Nanobody substitutions against a PIN domain-containing protein

The starting design was a 119-residue nanobody that sat with all three CDR loops on a largely helical face of its target, a PIN domain-containing protein from Candidatus Gottesmanbacteria. All structures and binding outcomes here came from computational prediction, and none was measured experimentally.

Target sequence: MALYVLDSFALLAFLQKESGSGRVNDLLEKARKKQATVLFSEISLGEVYYILIRALGLEEANVMLAHILALPMTMTPVVRDSVLMAAQYKARGAISYADCFVVALAVAEHATVVTGDREFTAFEKDVDILWIDAP

Starting design: QVQLQESGGGLVQSGGSLRLSCAASRNTSSPIYVGWYRQAPGNQRELVASIFSTGAINYVDSVKGRFTISRDIAENTVYLQMNSLNPEDTAVYYCKGVGLYRDGSEDYWGKGTQVTVSS

This is the structural model for those sequences.
């Protein structure tokens, strides 16, 4: 069974049906059928949540949060080992700390990162990447 | 980017119906949220009904049972069916869409369409 980690970029693209979001949709459908596993870090959940709050306010953000939590994704809690691993990746360069948690999770689980955020090119030697907005 | 165009306003008698449309541009993106708002003279703009990209819907109490929001995904258009209209529904109706990015958000407002309900 293939393992994938979505970042916040991929989830937002899916929610808005952006170019390339079809790949995310296909993975989520496979996960619903138990043909793949889609992981999502709780750090990335927090990132999407605060973006929703700033854009829509708390009440409307909570409506969307309930939907996100119902998606066929496995939420990955944050533990000390994951924090320290993400910190090591953060120390390597100018990538957001949240993205370092995505990389750390993908490495730990031997999973493919699903993203359109080109910051992840810095980690192509560390993880496999499925680009959702590739040419 | 998303561009919104409203239509369907007009003059209608009390008890009548109107259907407002909010058409988004033909690009592949859909707003995560589309809301209908209204503003009567001297009042603040207020939410009437909203629909999320997930299909979730919200109505304010004053329109529940009379108004129905819906979406045609293929046409990228959101509708507001307004039934059993009364003079208190008279207002300019605005469509708002919201798009999200990793580093921010963008609000899109239509120009508004006048709805006038005569007694």
């Amino acid at each position: 069974m293939a393992l994938y980690v979505l970042d916040s970029f991929a989830l937002l693209a899916f929610l808005q049906k952006e170019s390339g979001s079809g790949r995310v949709n296909d993975l989520l459908e496979k996960a619903r059928k138990k043909q793949a596993t889609v992981l999502f870090s709780e750090i990335s959940l927090g990132e999407v949540y605060y973006i929703l709050i700033r854009a829509l306010g708390l009440e409307e953000a909570n409506v969307m949060l309930a939907h996100i939590l119902a998606l066929p994704m496995t939420m990955t809690p944050v533990v000390r080992d994951s924090v320290l691993m993400a910190a090591q990746y953060k120390a390597r360069g100018a990538i957001s700390y949240a993205d370092c948690f995505v990389v750390a999770l993908a490495v730990a689980e031997h999973a493919t990162v699903v993203t359109g955020d080109r910051e992840f090119t810095a980690f192509e030697k560390d993880v496999d990447i499925l680009w959702i907005d590739a040419p | 980017q998303v561009q919104l165009q409203e239509s369907g306003g007009g003059l209608v008698q009390s008890g009548g119906s109107l259907r407002l449309s909010c058409a988004a541009s033909r690009n592949t993106s859909s707003p995560i949220y589309v809301g209908w708002y209204r503003q009567a003279p001297g009042n603040q703009r207020e939410l009437v009904a909203s629909i999320f990209s997930t299909g979730a819907i919200n109505y304010v109490d004053s329109v529940k049972g009379r108004f129905t929001i819906s979406r045609d995904i293929a046409e990228n258009t959101v509708y507001l069916q307004m039934n059993s209209l009364n003079p208190e529904d008279t207002a300019v109706y605005y469509c708002k869409g919201v798009g999200l990015y990793r580093d921010g958000s963008e609000d899109y407002w239509g120009k508004g369409t006048q709805v006038t309900v005569s007694s």

Numbering runs sequentially along each chain rather than by an antibody scheme. Residues belong to the binder unless marked as the target's.

In CDR1, Ile32 lay against target Leu15, Gln16 and Met64, and Tyr33 against target Leu56. In CDR2, Phe52 and Thr54 covered the target helix running from Glu60 to His67. In CDR3, Leu100 rested on target Leu12, Ile51 and Leu52, while Arg102 formed salt bridges with target Glu47, Asp99 and Asp117. Each trial was built on and compared with the reference, the best design up to that point.

Trial 1. Ser30His with Tyr101Lys was predicted to be harmless, and the reference stayed. His30 in CDR1 added contact with target Lys17 and kept the backbone hydrogen bond to target Gln16, which needs no particular side chain. Position 101 in CDR3 only grazed the target with either residue.

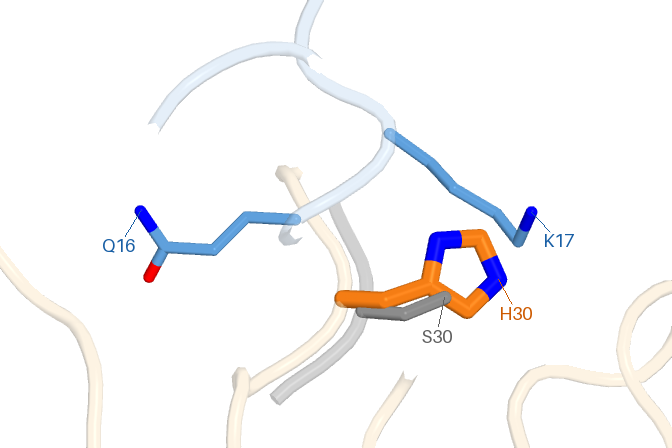
Ser30His beside target Gln16 and Lys17, with the old side chain gray, the new one orange and target residues blue. Here and below, any dashes link polar atoms that lie close in one sampled model; the text counts only contacts that most of the models share.

Trial 2. Thr28Ser and Ile32Leu, both in CDR1, left predicted binding about level and were not kept. Ser28 gave up only faint contacts. Leu32 still met target Leu15 and Gln16 but no longer Met64, a loss perhaps offset by new contacts from Leu47 and Ser50 to target Glu60.

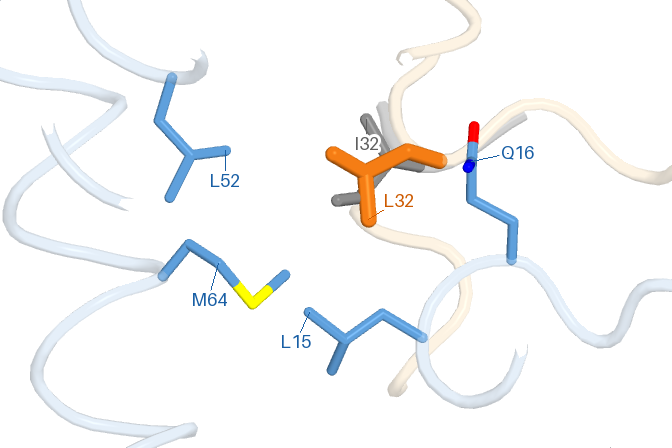
Ile32Leu with target Leu15, Gln16, Leu52 and Met64.

Trial 3. Thr54Arg with Arg102Ile gave a poorer predicted binder and was dropped. Arg54 left target Met64 and His67 for Phe14, Leu15 and Lys17, bringing like charges together. Ile102 still touched target Ser8 and Phe9 but could form no salt bridges. Either substitution may have been responsible.

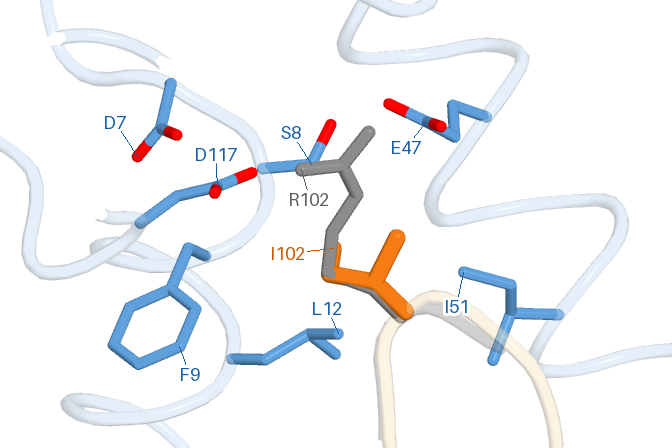
Arg102Ile with target Ser8, Phe9, Glu47 and Asp117.

Trial 4. Thr54Ala with Tyr101Ala was predicted to be harmful and was discarded. Ala54 reached target His67 but not Met64, Ala101 lost the tyrosine's light contacts, and Ser30 lost its hydrogen bond to target Gln16. The smaller side chains may have left the interface underfilled.

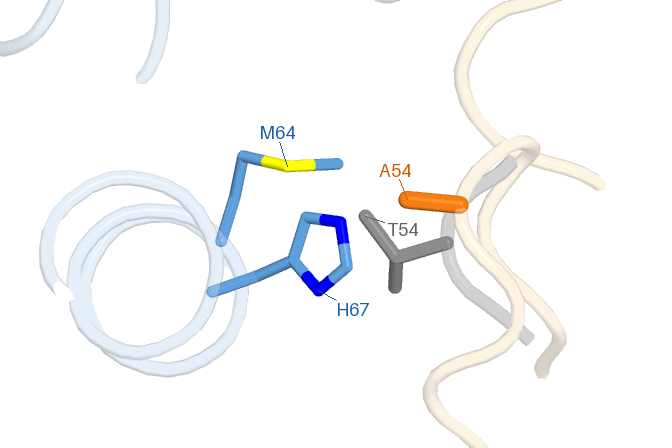
Thr54Ala with target Met64 and His67.

Trial 5. Arg102Gly and Ser105Arg, both in CDR3, made a far poorer predicted binder, so the reference stood. The variant could not be placed reliably on the target, leaving its contacts unknown. Gly102 removed the salt-bridging side chain, and Arg105 put a long, positive one where serine had met target Ala55, near target Arg54.

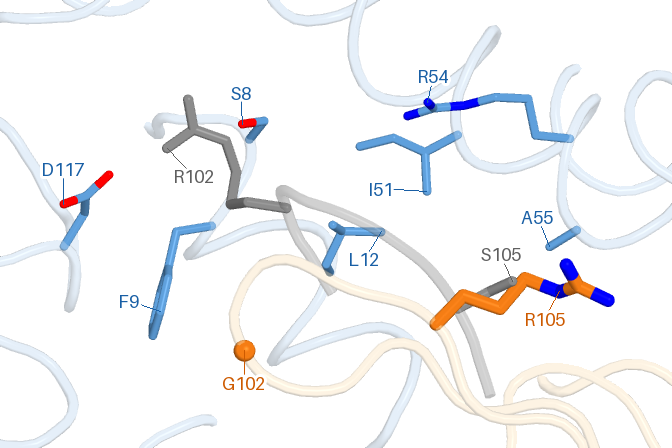
Arg102Gly and Ser105Arg laid onto the earlier design's pose, with target Ser8, Phe9, Arg54, Ala55 and Asp117.

Trial 6. Leu100Ile with Ser105Tyr was predicted to be helpful and became the reference. Ile100 kept leucine's hydrophobic contacts and its backbone hydrogen bond to target Gln16. Tyr105 extended from target Ala55 to Arg54. An aromatic ring can lie favorably along an arginine, although neither substitution was tested alone.

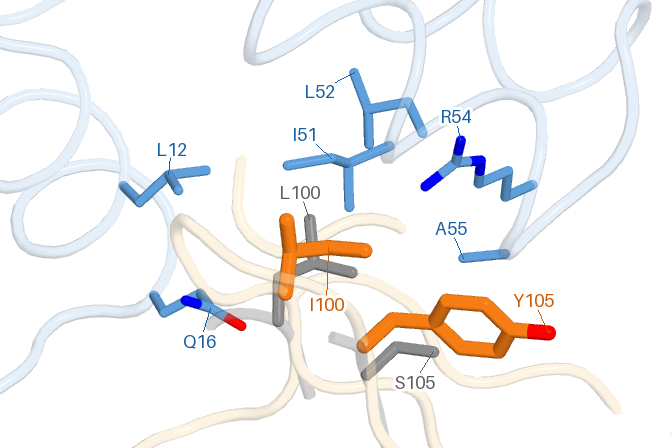
Leu100Ile and Ser105Tyr with target Leu12, Ile51, Leu52, Arg54 and Ala55.

Trial 7. Ala56Asn with Lys96Tyr yielded a poorer predicted binder and was set aside. In CDR2, residue 56 shifted from target His67 to Val63, while residue 96 stayed at the fringe of the interface. Tyr33 and Asn58 both lost their hold on target Glu60, which may account for the decline.

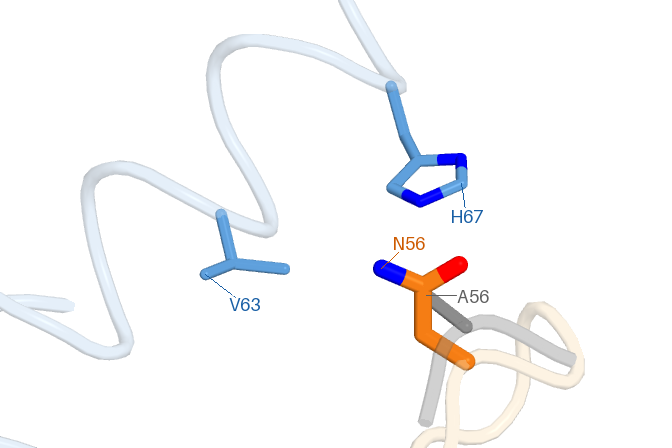
Ala56Asn with target Val63 and His67.

Trial 8. Asn58Leu with Tyr105Gln was predicted to be harmless, leaving the reference in place. In CDR2, Leu58 traded a hydrogen bond to target Glu60 for nonpolar contact with Val63. Gln105 retained target Ala55 but not Arg54. Neither lost contact appeared essential.

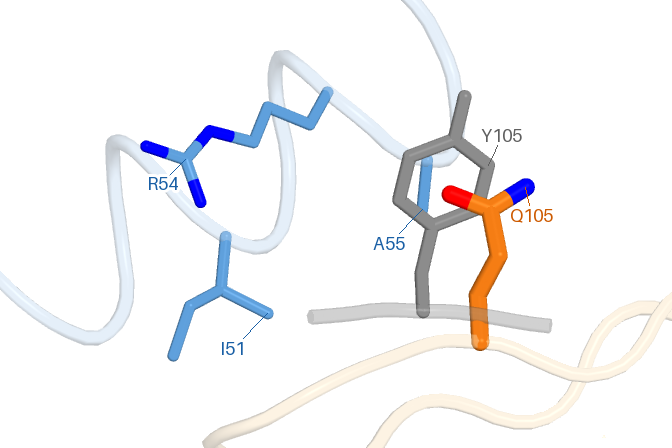
Tyr105Gln with target Ile51, Arg54 and Ala55.

Trial 9. Thr54Val with Gly99Leu produced a better predicted binder, and both were carried forward. Val54 touched target Met64 and His67, where threonine in the reference had reached only Met64. Replacing a hydroxyl with a methyl plausibly suited this largely nonpolar patch. Leu99 in CDR3, like glycine, only brushed target Gln16, but it may have restricted the loop's flexibility.

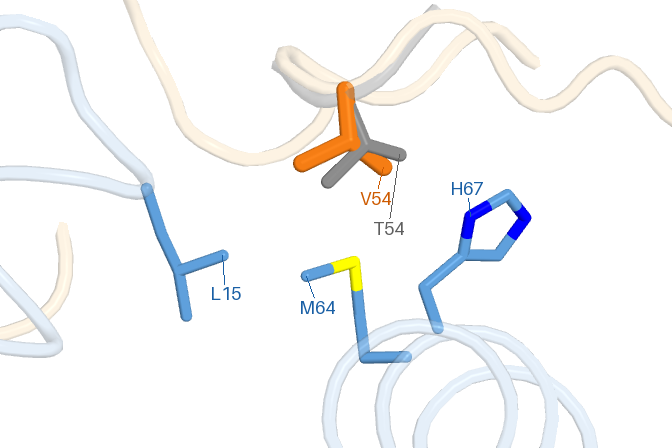
Thr54Val with target Leu15, Met64 and His67.

Trial 10. Ile32His with Ser50Asn was predicted to be very harmful and was rejected. His32 hydrogen-bonded to target Gln16 and touched Glu18 but abandoned Leu15 and Met64. Ile100 also came away from target Leu12 and Ile51. Residue 50 in CDR2 remained in faint contact with target Glu60, so the loss of hydrophobic packing was the likelier cause.

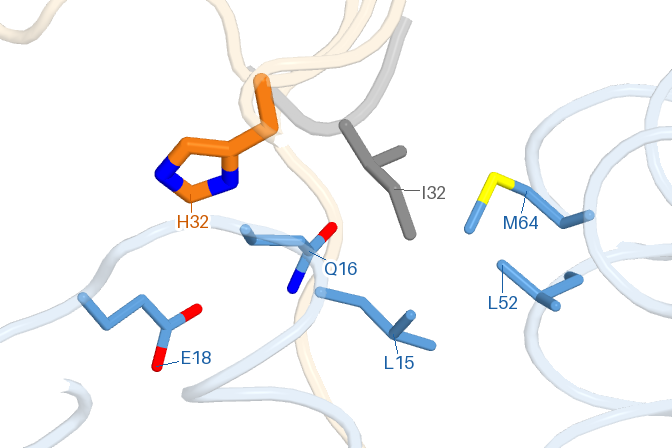
Ile32His with target Leu15, Gln16, Glu18 and Met64.

Trial 11. Ile100Leu with Arg102Gly made little difference to predicted binding and was not adopted. Leu100 reproduced the isoleucine's contacts, while Gly102 lost the salt bridges and the hydrogen bond to target Ser8. These were therefore dispensable in this background, which cast suspicion on Arg105 in trial 5 and Arg54 in trial 3.

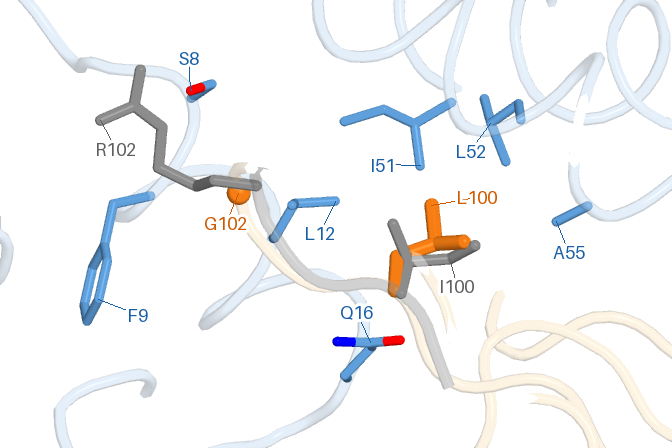
Ile100Leu and Arg102Gly with target Ser8, Phe9, Leu12, Ile51 and Leu52.

Trial 12. Ser29Arg with Asp103Ala was predicted to be harmless, and the reference was unchanged. Arg29 in CDR1 gained a salt bridge to target Glu18, and Ala103 in CDR3 lost a glancing contact with target Ile51. A charge pair at the rim may add little because water competes for both partners.

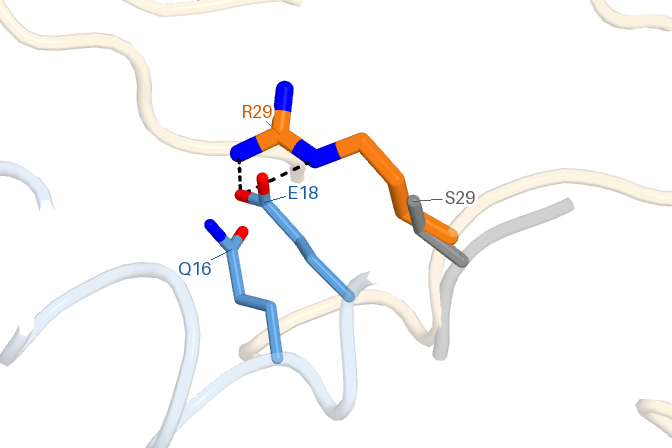
Ser29Arg with target Gln16 and Glu18.

Trial 13. Pro31Leu with Ser53Ala was predicted to be helpful, giving a new reference. Ala53 in CDR2 exchanged a hydrogen bond to the target Leu15 backbone for packing against Gln16, which Leu31 in CDR1 only skimmed. Leu47 and Ser50 engaged target Glu60, and Phe52 reached target Leu56. The gain may have come from this wider reseating.

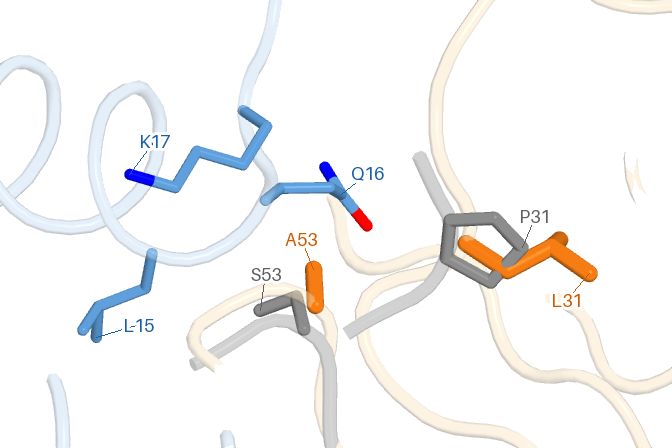
Ser53Ala and Pro31Leu with target Leu15, Gln16 and Lys17.

Trial 14. Ile32Leu with Tyr105Ser gave a better predicted binder and replaced the reference. Leu32 lost target Met64 and Ser105 lost target Arg54, while Val54 gained target Phe14. These contacts did not readily explain the improvement, and Ile32Leu had been part of a neutral pair in trial 2.

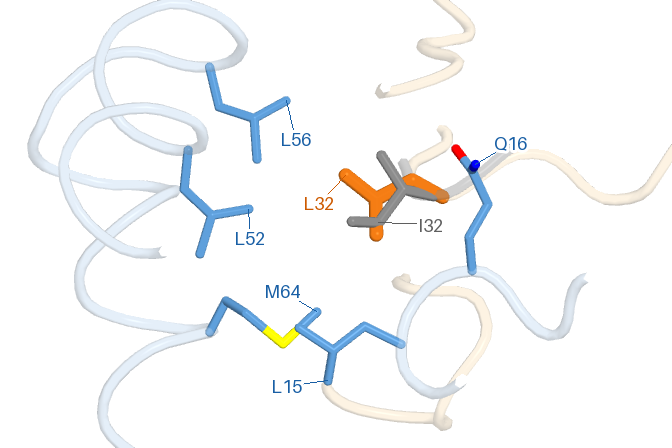
Ile32Leu with target Leu15, Gln16, Leu56 and Met64.

Trial 15. Ser30Ala with Leu32Tyr was predicted to be harmful and was not retained. Residue 30 was marginal before and after. Tyr32 reached further, adding target Leu52, Leu56 and Met64, but Ile100 slipped from target Ile51 toward Leu56. The larger ring may have crowded CDR3.

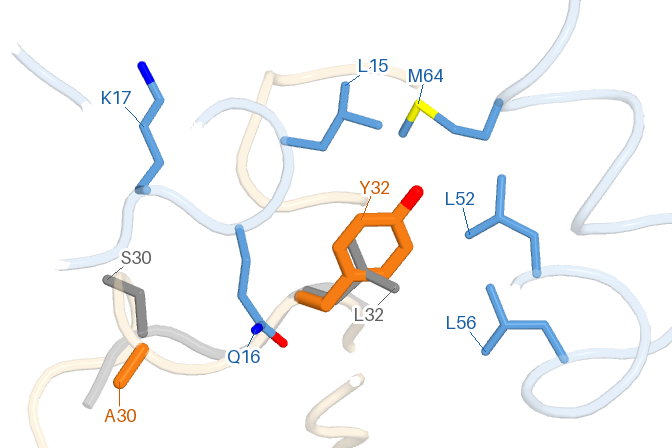
Leu32Tyr and Ser30Ala with target Leu15, Gln16, Leu52, Leu56 and Met64.

Trial 16. Ser29Pro, Tyr33Gln, Ala56Val and Ile100Leu together made a better predicted binder, which became the reference. Gln33 stayed on target Leu56 and hydrogen-bonded to Glu60, where tyrosine had only packed. Val56 settled against target His67, and Pro29 made no lasting contact. Leu100 kept its backbone bond to target Gln16, which Ser30 and Leu32 now also bonded. These gains seemed to outweigh the loss of side-chain packing at 100 and of the Arg102 salt bridges, though no single substitution could be credited.

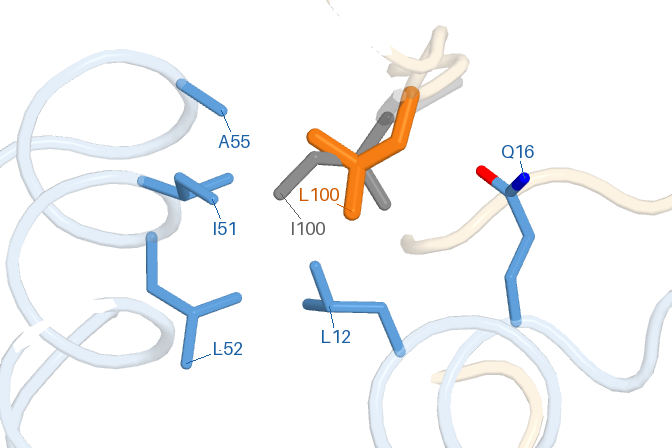
Ile100Leu with target Leu12, Gln16, Ile51, Leu52 and Ala55.

Trial 17. Leu32Tyr with Val56Trp was a far poorer predicted binder and was dropped. Both rings touched more of the target, including Leu15 and Met64. However, residue 32 lost its backbone bond to target Gln16, Gln33 left target Leu56, and Phe52 left target Glu60 and Val63. The added bulk probably displaced well-fitted neighbors.

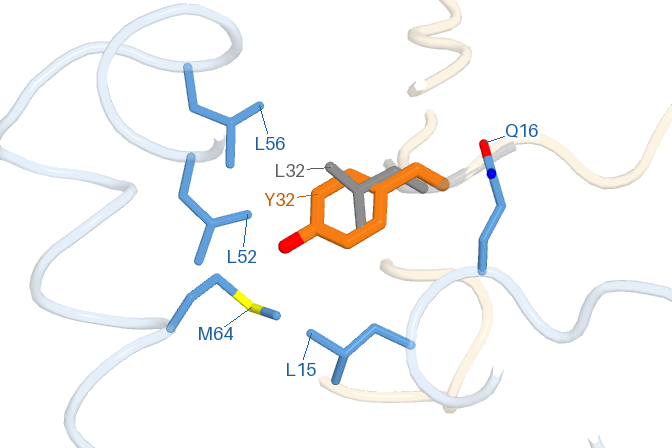
Leu32Tyr with target Leu15, Gln16, Leu52, Leu56 and Met64.

The design from trial 16 was the best overall, a far better predicted binder than the start, with a confidently modelled interface. It carried Ser29Pro, Pro31Leu, Ile32Leu, Tyr33Gln, Ser53Ala, Thr54Val, Ala56Val and Gly99Leu.

Final design: QVQLQESGGGLVQSGGSLRLSCAASRNTPSLLQVGWYRQAPGNQRELVASIFAVGVINYVDSVKGRFTISRDIAENTVYLQMNSLNPEDTAVYYCKGVLLYRDGSEDYWGKGTQVTVSS

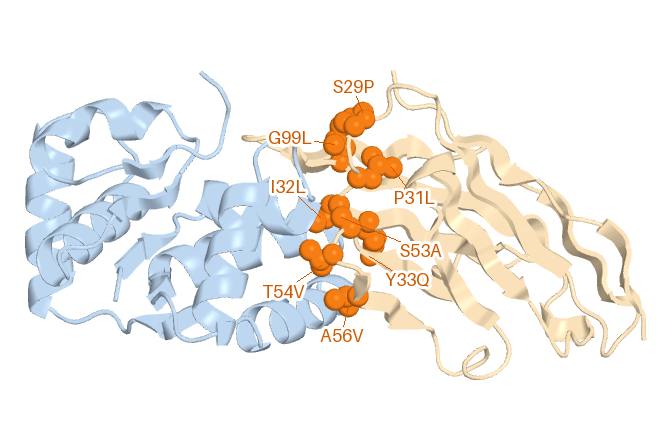
The final complex, with the target pale blue, the binder pale orange and side chains that differ from the start as orange spheres.

The predictions favored moderately sized hydrophobic side chains over the target's Leu15, Leu56, Met64 and His67. These were leucine or isoleucine at 32, valine at 54 and 56, and the unchanged Phe52 and Val98, with a small alanine alongside at 53. Polar contacts centered on two target residues: Gln16 hydrogen-bonded with Ser30 and the backbones of 32 and 100, and Glu60 with Gln33, Ser50 and Asn58. Position 100 accepted leucine or isoleucine, and position 105 accepted several uncharged residues.

Salt bridges from 29 or 102 showed no clear predicted benefit. The predictions disfavored designs with histidine or tyrosine at 32, asparagine or tryptophan at 56, alanine at 54, or arginine at 54 or 105, near the target's own positive charges, although each was tested only alongside another substitution. Overall, they favored a close fit that preserved neighboring contacts over larger side chains that touched more of the target.